# Nanobody variants against twitching motility protein PilT

The target is PilT from Spirochaetota, possibly a single domain of it: MNILLDTHIALWSLVDDSRLDKKARTMIEREDNRIFWSVASMWEVAIKHSLKPDRIPLSGAEFLHYCEQAGYECLPIRERHVMALESLPLIHADPFDRILVSQALAEAMVLLTHDTILSGYGEPVVVV

Starting nanobody, numbered sequentially like the target: QVQLQESGGGLVQAGGSLRLSCAVSGSSFSKVIMDWYRQAPGKQRELVASLIGNGATGYADSVKGRFTITRDNAKNTVYLQMNSLKPEDTAVYYCHALLFEDEDSDDMPGYWGQGTQVTVSS

Predicted starting complex, target first:
């Protein structure tokens, strides 16, 4: 299956962080699964790095590099993803989470997340 | 607190080999991104090799096939094996680690070693 990682899951997988649930780890490591990272996650990392360079030295460019090294596939933001965003219920306001959910819907992907609030968007979201 | 200490630098003839070591001390080692960077005089610091949490490696094009990054979790040490050295490999080599600060933080601080000089003579 095609799996879109949210930003936290992507970062945790790159360092093999213990917060990465066993279910999530198994899904990411299966050979028949295609693992995607979104340009939206790169954008979020770049903003956080810009705001707290001493605390978050991981740049957007480094995020891209490590994701490529891990064999994760890039999911660019397309106009159809933004169009799908307008059909989402207004459950919460985080624009990065909302575009990730929209991308998962538009591309028929599973969105893997740790954030339980996202389960309100329904079927594309797998909370781990 | 995480600390990194490089060793193994020195003077070597072109075509020779060196192995750099980076000893990691602090709480957790085995679940980090470990990198080697280098900086020649008057140039920007550049990424040379990376080792991410799942064991995948990456290399700069200029060193691919000549340099190998490895990790020994039992010794809390990462290595850079440098073969077929060229004068343009002359630089200070830095070990770098990225890890999350704690469970509840998005902060992923980087830690740098002091650097070790590698000089390749023609």
């Amino acid at each position: 299956m095609n799996i879109l990682l949210d930003t936290h899951i992507a970062l945790w997988s790159l360092v093999d962080d213990s917060r990465l649930d066993k279910k999530a780890r198994t899904m990411i490591e299966r050979e028949d699964n295609r693992i995607f990272w979104s340009v939206a996650s790169m954008w979020e990392v770049a903003i956080k790095h810009s705001l707290k360079p001493d605390r978050i030295p991981l740049s957007g460019a480094e995020f891209l590099h490590y994701c490529e090294q891990a064999g994760y596939e890039c999911l660019p933001i397309r106009e159809r993803h933004v169009m799908a965003l307008e059909s989402l219920p207004l459950i919460h306001a985080d624009p990065f989470d909302r575009i990730l959910v929209s991308q998962a819907l538009a591309e028929a992907m599973v969105l893997l997340t740790h954030d339980t609030i996202l389960s309100g968007y329904g079927e594309p979201v797998v909370v781990v | 607190q995480v600390q990194l200490q490089e060793s193994g630098g020195g003077l070597v003839q072109a075509g020779g080999s060196l192995r750099l070591s980076c000893a990691v001390s602090g709480s957790s080692f085995s679940k980090v991104i470990m990198d080697w960077y280098r900086q020649a005089p008057g140039k920007q610091r550049e990424l040379v090799a990376s080792l991410i949490g799942n064991g995948a490696t990456g290399y700069a094009d200029s060193v691919k096939g000549r340099f190998t990054i490895t990790r020994d979790n039992a010794k809390n040490t990462v290595y850079l094996q440098m073969n077929s050295l060229k004068p343009e490999d002359t630089a200070v080599y830095y070990c770098h680690a990225l890890l999350f600060e704690d469970e509840d933080s998005d902060d992923m601080p980087g830690y740098w070693g002091q650097g070790t000089q590698v000089t390749v003579s023609s």

All structures and binding outcomes here come from prediction, not from measurement.

## CDR2 and the helix around target Gln69

The first mutant, with binder swaps Ile52Val and Leu98Ile, is predicted to weaken binding. Originally, Ile52 in CDR2 rests against target Tyr66, Gln69 and Ala70, and Leu98 in CDR3 against target Leu58. Both replacements are hydrophobic but differently shaped. The mutant has no reliable pose, so its contacts are unknown.

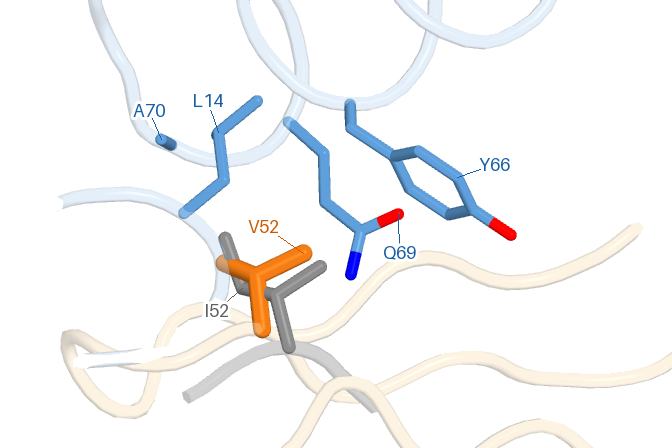
Ile52Val near target Leu14, Tyr66, Gln69 and Ala70, with the old side chain gray, the new one orange and target residues blue. The close-ups each come from a single predicted structure, whose polar contacts are dashed; the text follows the consensus of the predictions, so the two can differ.

Again from the start, Ile33Pro, Thr57Asn, Glu103Leu and Gly110Leu give a predicted loss. Ile33 in CDR1 ordinarily meets target Leu14, Val15 and Tyr66, and Glu103 in CDR3 hydrogen-bonds to target Arg19 through its backbone. Thr57 and Gly110 are peripheral. Proline might disturb the hydrophobic contact, but the pose is uncertain and no swap can be singled out.

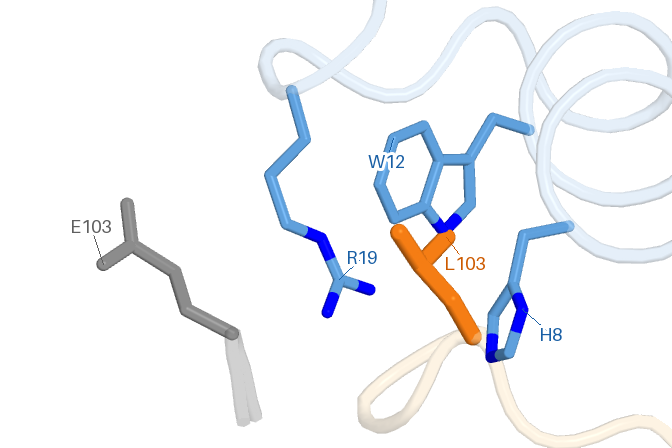
Glu103Leu overlaid on the earlier pose, with target His8, Trp12 and Arg19.

Ile52Val alone is predicted to weaken binding, again without a dependable pose. In the starting design, removing a methyl group may leave too little support against target Tyr66, Gln69 and Ala70.

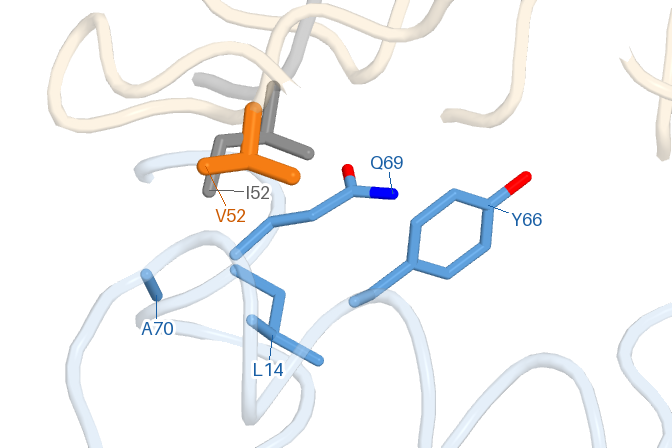
Ile52Val with target Leu14, Tyr66, Gln69 and Ala70.

Gly58Arg with Leu99Thr brings a large predicted gain. Gly58 in CDR2 only grazes target Gln69, whereas arginine lies along target His65 and Gln69 and hydrogen-bonds to the latter. Framework Tyr37 and Leu47 lose their contacts with target Glu62 and His65, respectively. CDR3 position 99 has no stable contact before or after, so arginine's reach is the likelier explanation, though it is not tested alone. This becomes the best design so far.

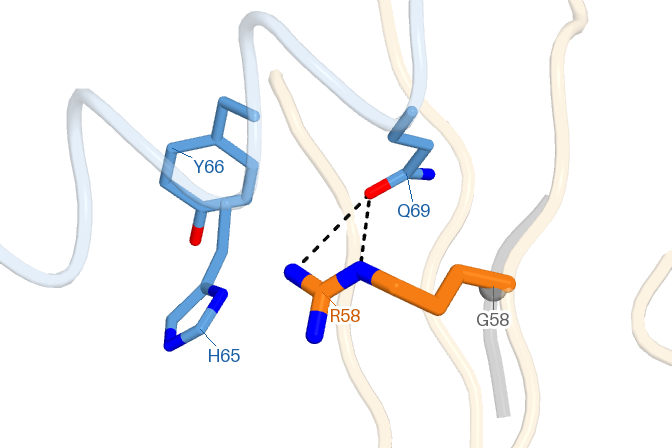
Gly58Arg with target His65, Tyr66 and Gln69.

## CDR3 around target His8 and Arg19

Together, Thr57Pro, Asp102Gln, Glu103Gly and Ser105Thr are predicted to weaken binding greatly. Before the swaps, the backbones of Glu103 and Ser105 hydrogen-bond to target Arg19, while Thr57 and Asp102 make little contact. Changing loop flexibility and removing negative charge near an arginine could both matter, but no trustworthy pose emerges to check this.

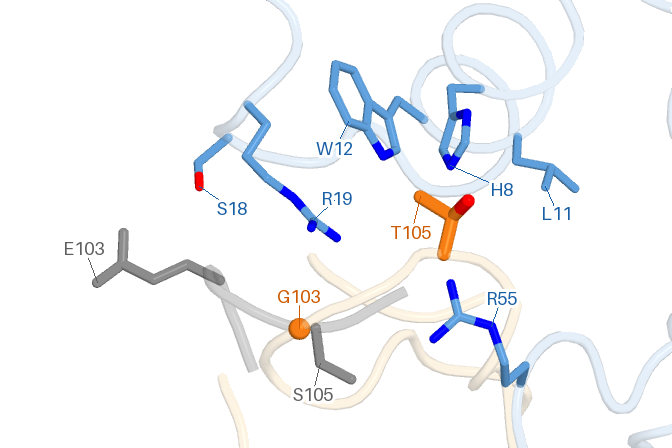
Ser105Thr and Glu103Gly overlaid on the earlier pose, with target His8, Trp12, Arg19 and Arg55.

A predicted loss follows from Thr57Ile with Asp102Glu. Isoleucine, like threonine, only brushes target Gln69, and glutamate gives up aspartate's faint contact with target Arg19. Such small differences do not explain the result.

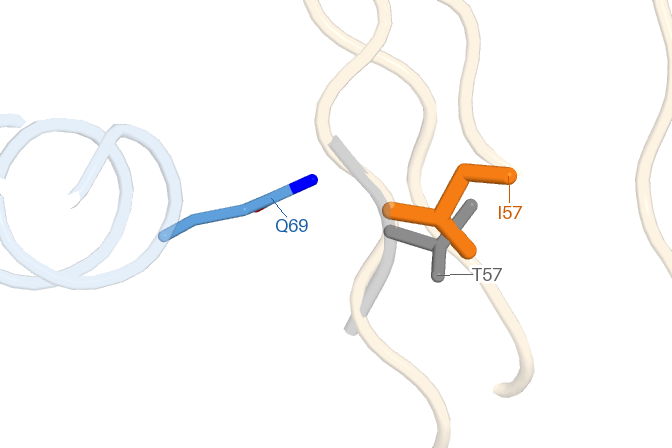
Thr57Ile beside target Gln69.

Ser105Glu and Asp106Tyr produce a large predicted loss. Tyrosine sits against target Thr7, His8, Leu11, Glu44 and Lys48 and hydrogen-bonds to Glu44. However, Asp106's hydrogen bond to target His8 and salt bridge to target Arg19 disappear, as do the backbone bonds from binder positions 103 and 105 to Arg19. Binder Leu98 also leaves target Leu58. The added surface apparently cannot replace the loop's polar anchoring.

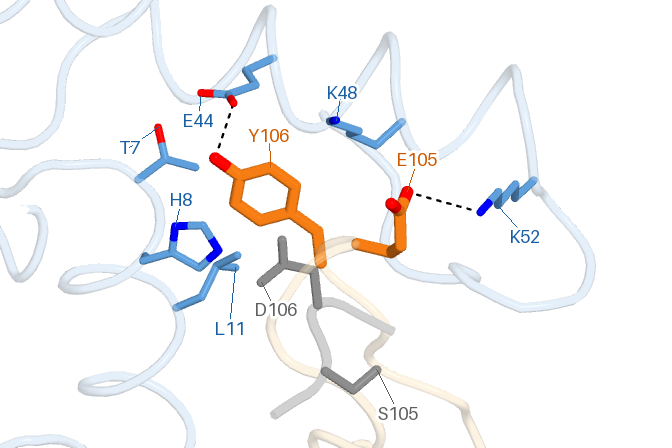
Asp106Tyr and Ser105Glu, with the old binder overlaid on the new pose, near target His8, Leu11, Glu44 and Lys48.

## CDR1 and CDR2 beside target Leu14 and Val15

Gly53Ala is predicted to strengthen binding. This CDR2 position keeps its backbone hydrogen bond with target Leu14, and the new methyl group adds contact with target Val15 and Asp16. Binder Lys31 trades packing against Asp16 for a hydrogen bond to its backbone. Alanine probably fills a small gap and may steady the loop. The swap is carried forward.

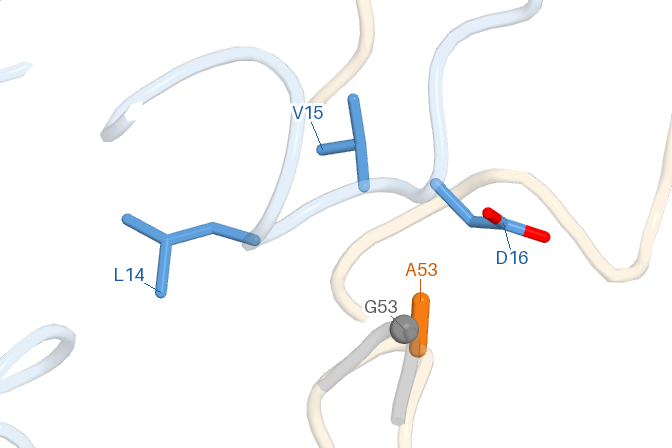
Gly53Ala with target Leu14, Val15 and Asp16.

Adding Ser30Gly, Ile52Val, Ala56Gly and Gly110Ser yields a predicted gain. Val52 retains isoleucine's partners and adds target Leu14. Gly56 gives up alanine's packing and backbone bond with target Gln69, while positions 30 and 110 remain marginal. Elsewhere, binder Asn54 gains packing and a hydrogen bond with target Ala70, Met108 reaches target Leu11, and Lys31 loses its bond to the target Asp16 backbone. CDR2 may be settling differently, which would explain why valine is now tolerated, but no single swap can take the credit. All four stay in the best design so far.

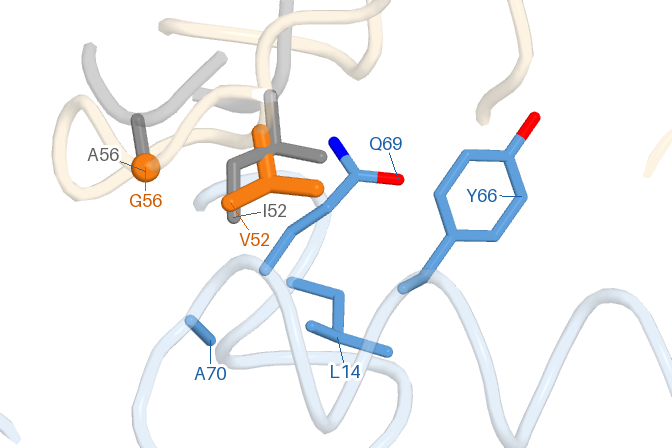
Ile52Val and Ala56Gly with target Leu14, Tyr66, Gln69 and Ala70.

With Val52Ser, predicted binding weakens sharply. Serine hydrogen-bonds to target Gln69 but abandons valine's packing against target Leu14, Tyr66, Gln69 and Ala70. Binder Ala53 loses its backbone bond, and the CDR3 residues Leu98 and Phe100 lose contacts too. A small polar side chain seems unable to fill this largely hydrophobic site.

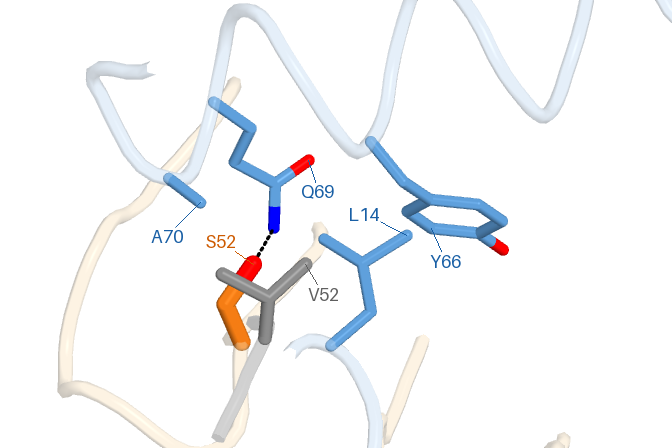
Val52Ser with target Leu14, Tyr66, Gln69 and Ala70.

Val32Pro leaves predicted binding essentially unchanged. Either residue at this CDR1 position merely skims target Val15. Binder Lys31 gains a backbone bond with Val15, perhaps offset by Phe100 leaving target Asp17 and Met108 leaving target Leu11. Val32 is retained.

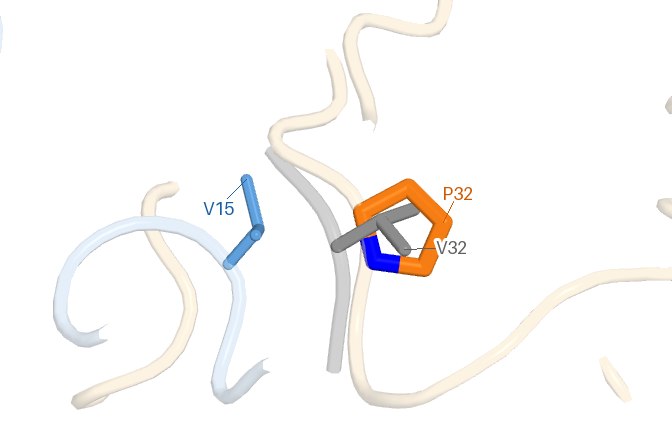
Val32Pro beside target Val15.

## The loops carrying target Asp16 and Arg55

The CDR3 pair Asp102Glu and Asp107Leu is predicted to weaken binding. Leucine still rests on target Arg55 but cannot form aspartate's salt bridges with target Lys52 and Arg55. Position 102 remains marginal. Binder Asp104 picks up a salt bridge to Arg55 and Glu101 a backbone bond to target Arg19, while Phe100 and Glu103 lose their hold on Arg19. The rearrangement seems not to make up for the missing charge.

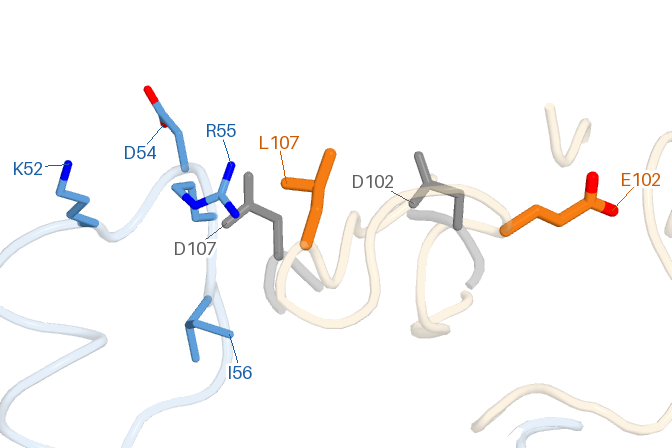
Asp107Leu and Asp102Glu with target Lys52, Asp54, Arg55 and Ile56.

Lys31Asp with Asn54Asp causes a large predicted loss. Lys31 lies against target Asp16 and bonds to it through its own backbone, whereas aspartate puts like charges close together. Binder Asp54 still touches target Ala70 but loses the hydrogen bond to its backbone, plausibly because it lacks asparagine's donor group. Either change could contribute.

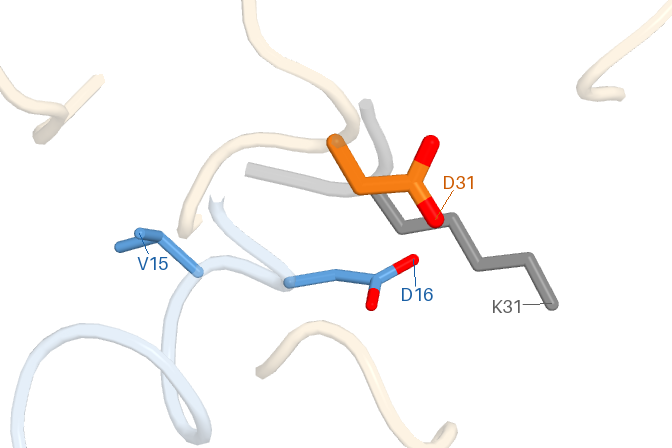
Lys31Asp with target Val15 and Asp16.

For Leu98Tyr with Met108Ile, the result is a predicted loss. Tyrosine keeps leucine's contacts with target Leu58 and Tyr66 and adds hydrogen bonds to target Glu62 and the Pro57 backbone. Isoleucine preserves methionine's packing on target Leu11 and backbone bond with target Arg55. The contacts, though more extensive, do not account for the outcome.

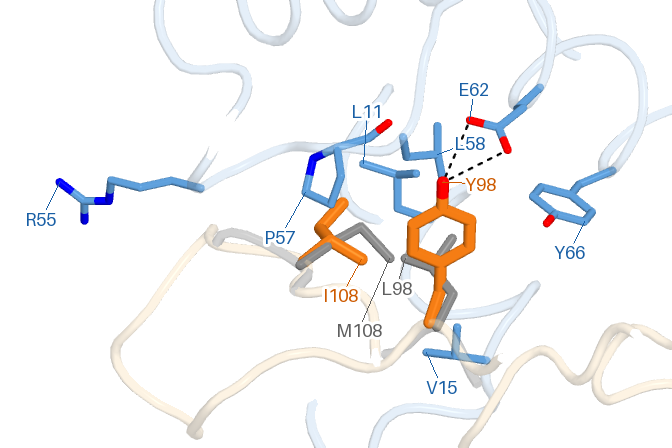
Leu98Tyr and Met108Ile with target Leu11, Arg55, Pro57, Leu58, Glu62 and Tyr66.

Gly56Thr and Asp107Thr are predicted to weaken binding substantially. Thr56 adds packing and hydrogen bonds with target Gln69, but Thr107 only leans on target Arg55, without the salt bridges to it and Lys52. Binder Leu98, Asp106 and Met108 also lose packing. As with leucine at 107, lost charge is a plausible cause, though neither swap is tested alone.

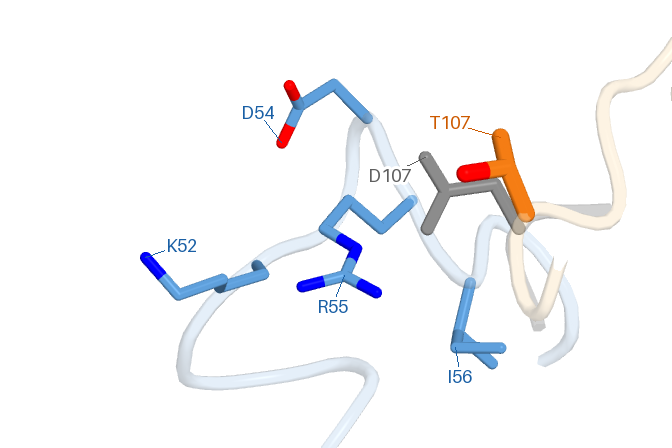
Asp107Thr with target Lys52, Asp54, Arg55 and Ile56.

## The whole interface

The best design overall carries Ser30Gly, Ile52Val, Gly53Ala, Ala56Gly, Gly58Arg, Leu99Thr and Gly110Ser. It has a confidently modelled interface and a large predicted gain over the start.

Its sequence is: QVQLQESGGGLVQAGGSLRLSCAVSGSSFGKVIMDWYRQAPGKQRELVASLVANGGTRYADSVKGRFTITRDNAKNTVYLQMNSLKPEDTAVYYCHALTFEDEDSDDMPSYWGQGTQVTVSS

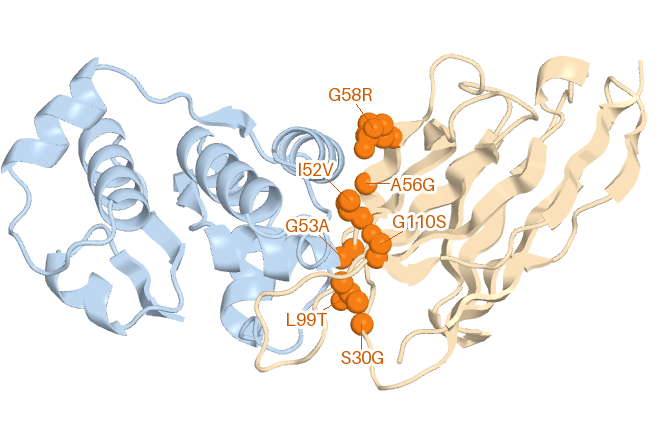
The final complex, with the target pale blue, the binder pale orange and side chains differing from the start as orange spheres.

The predictions favor hydrophobic side chains at binder positions 33, 52, 98, 100 and 108, covering target Leu11, Trp12, Leu14, Val15, Leu58 and Tyr66. Whether valine suits position 52 depends on the surrounding sequence. Alanine fits at 53, and the favored designs have a long, hydrogen-bonding arginine at 58 along target His65 and Gln69.

Around this core, they favor keeping Asp107 opposite target Lys52 and Arg55, Glu101 near target Arg55, Asp106 at target His8, and the CDR3 backbone bonded to target Arg19. They disfavor serine at 52 and, on the evidence of combined swaps, uncharged residues at 106 or 107, an acid facing target Asp16, and loss of the donor at 54. Extra contacts from a larger side chain do not by themselves ensure a predicted gain.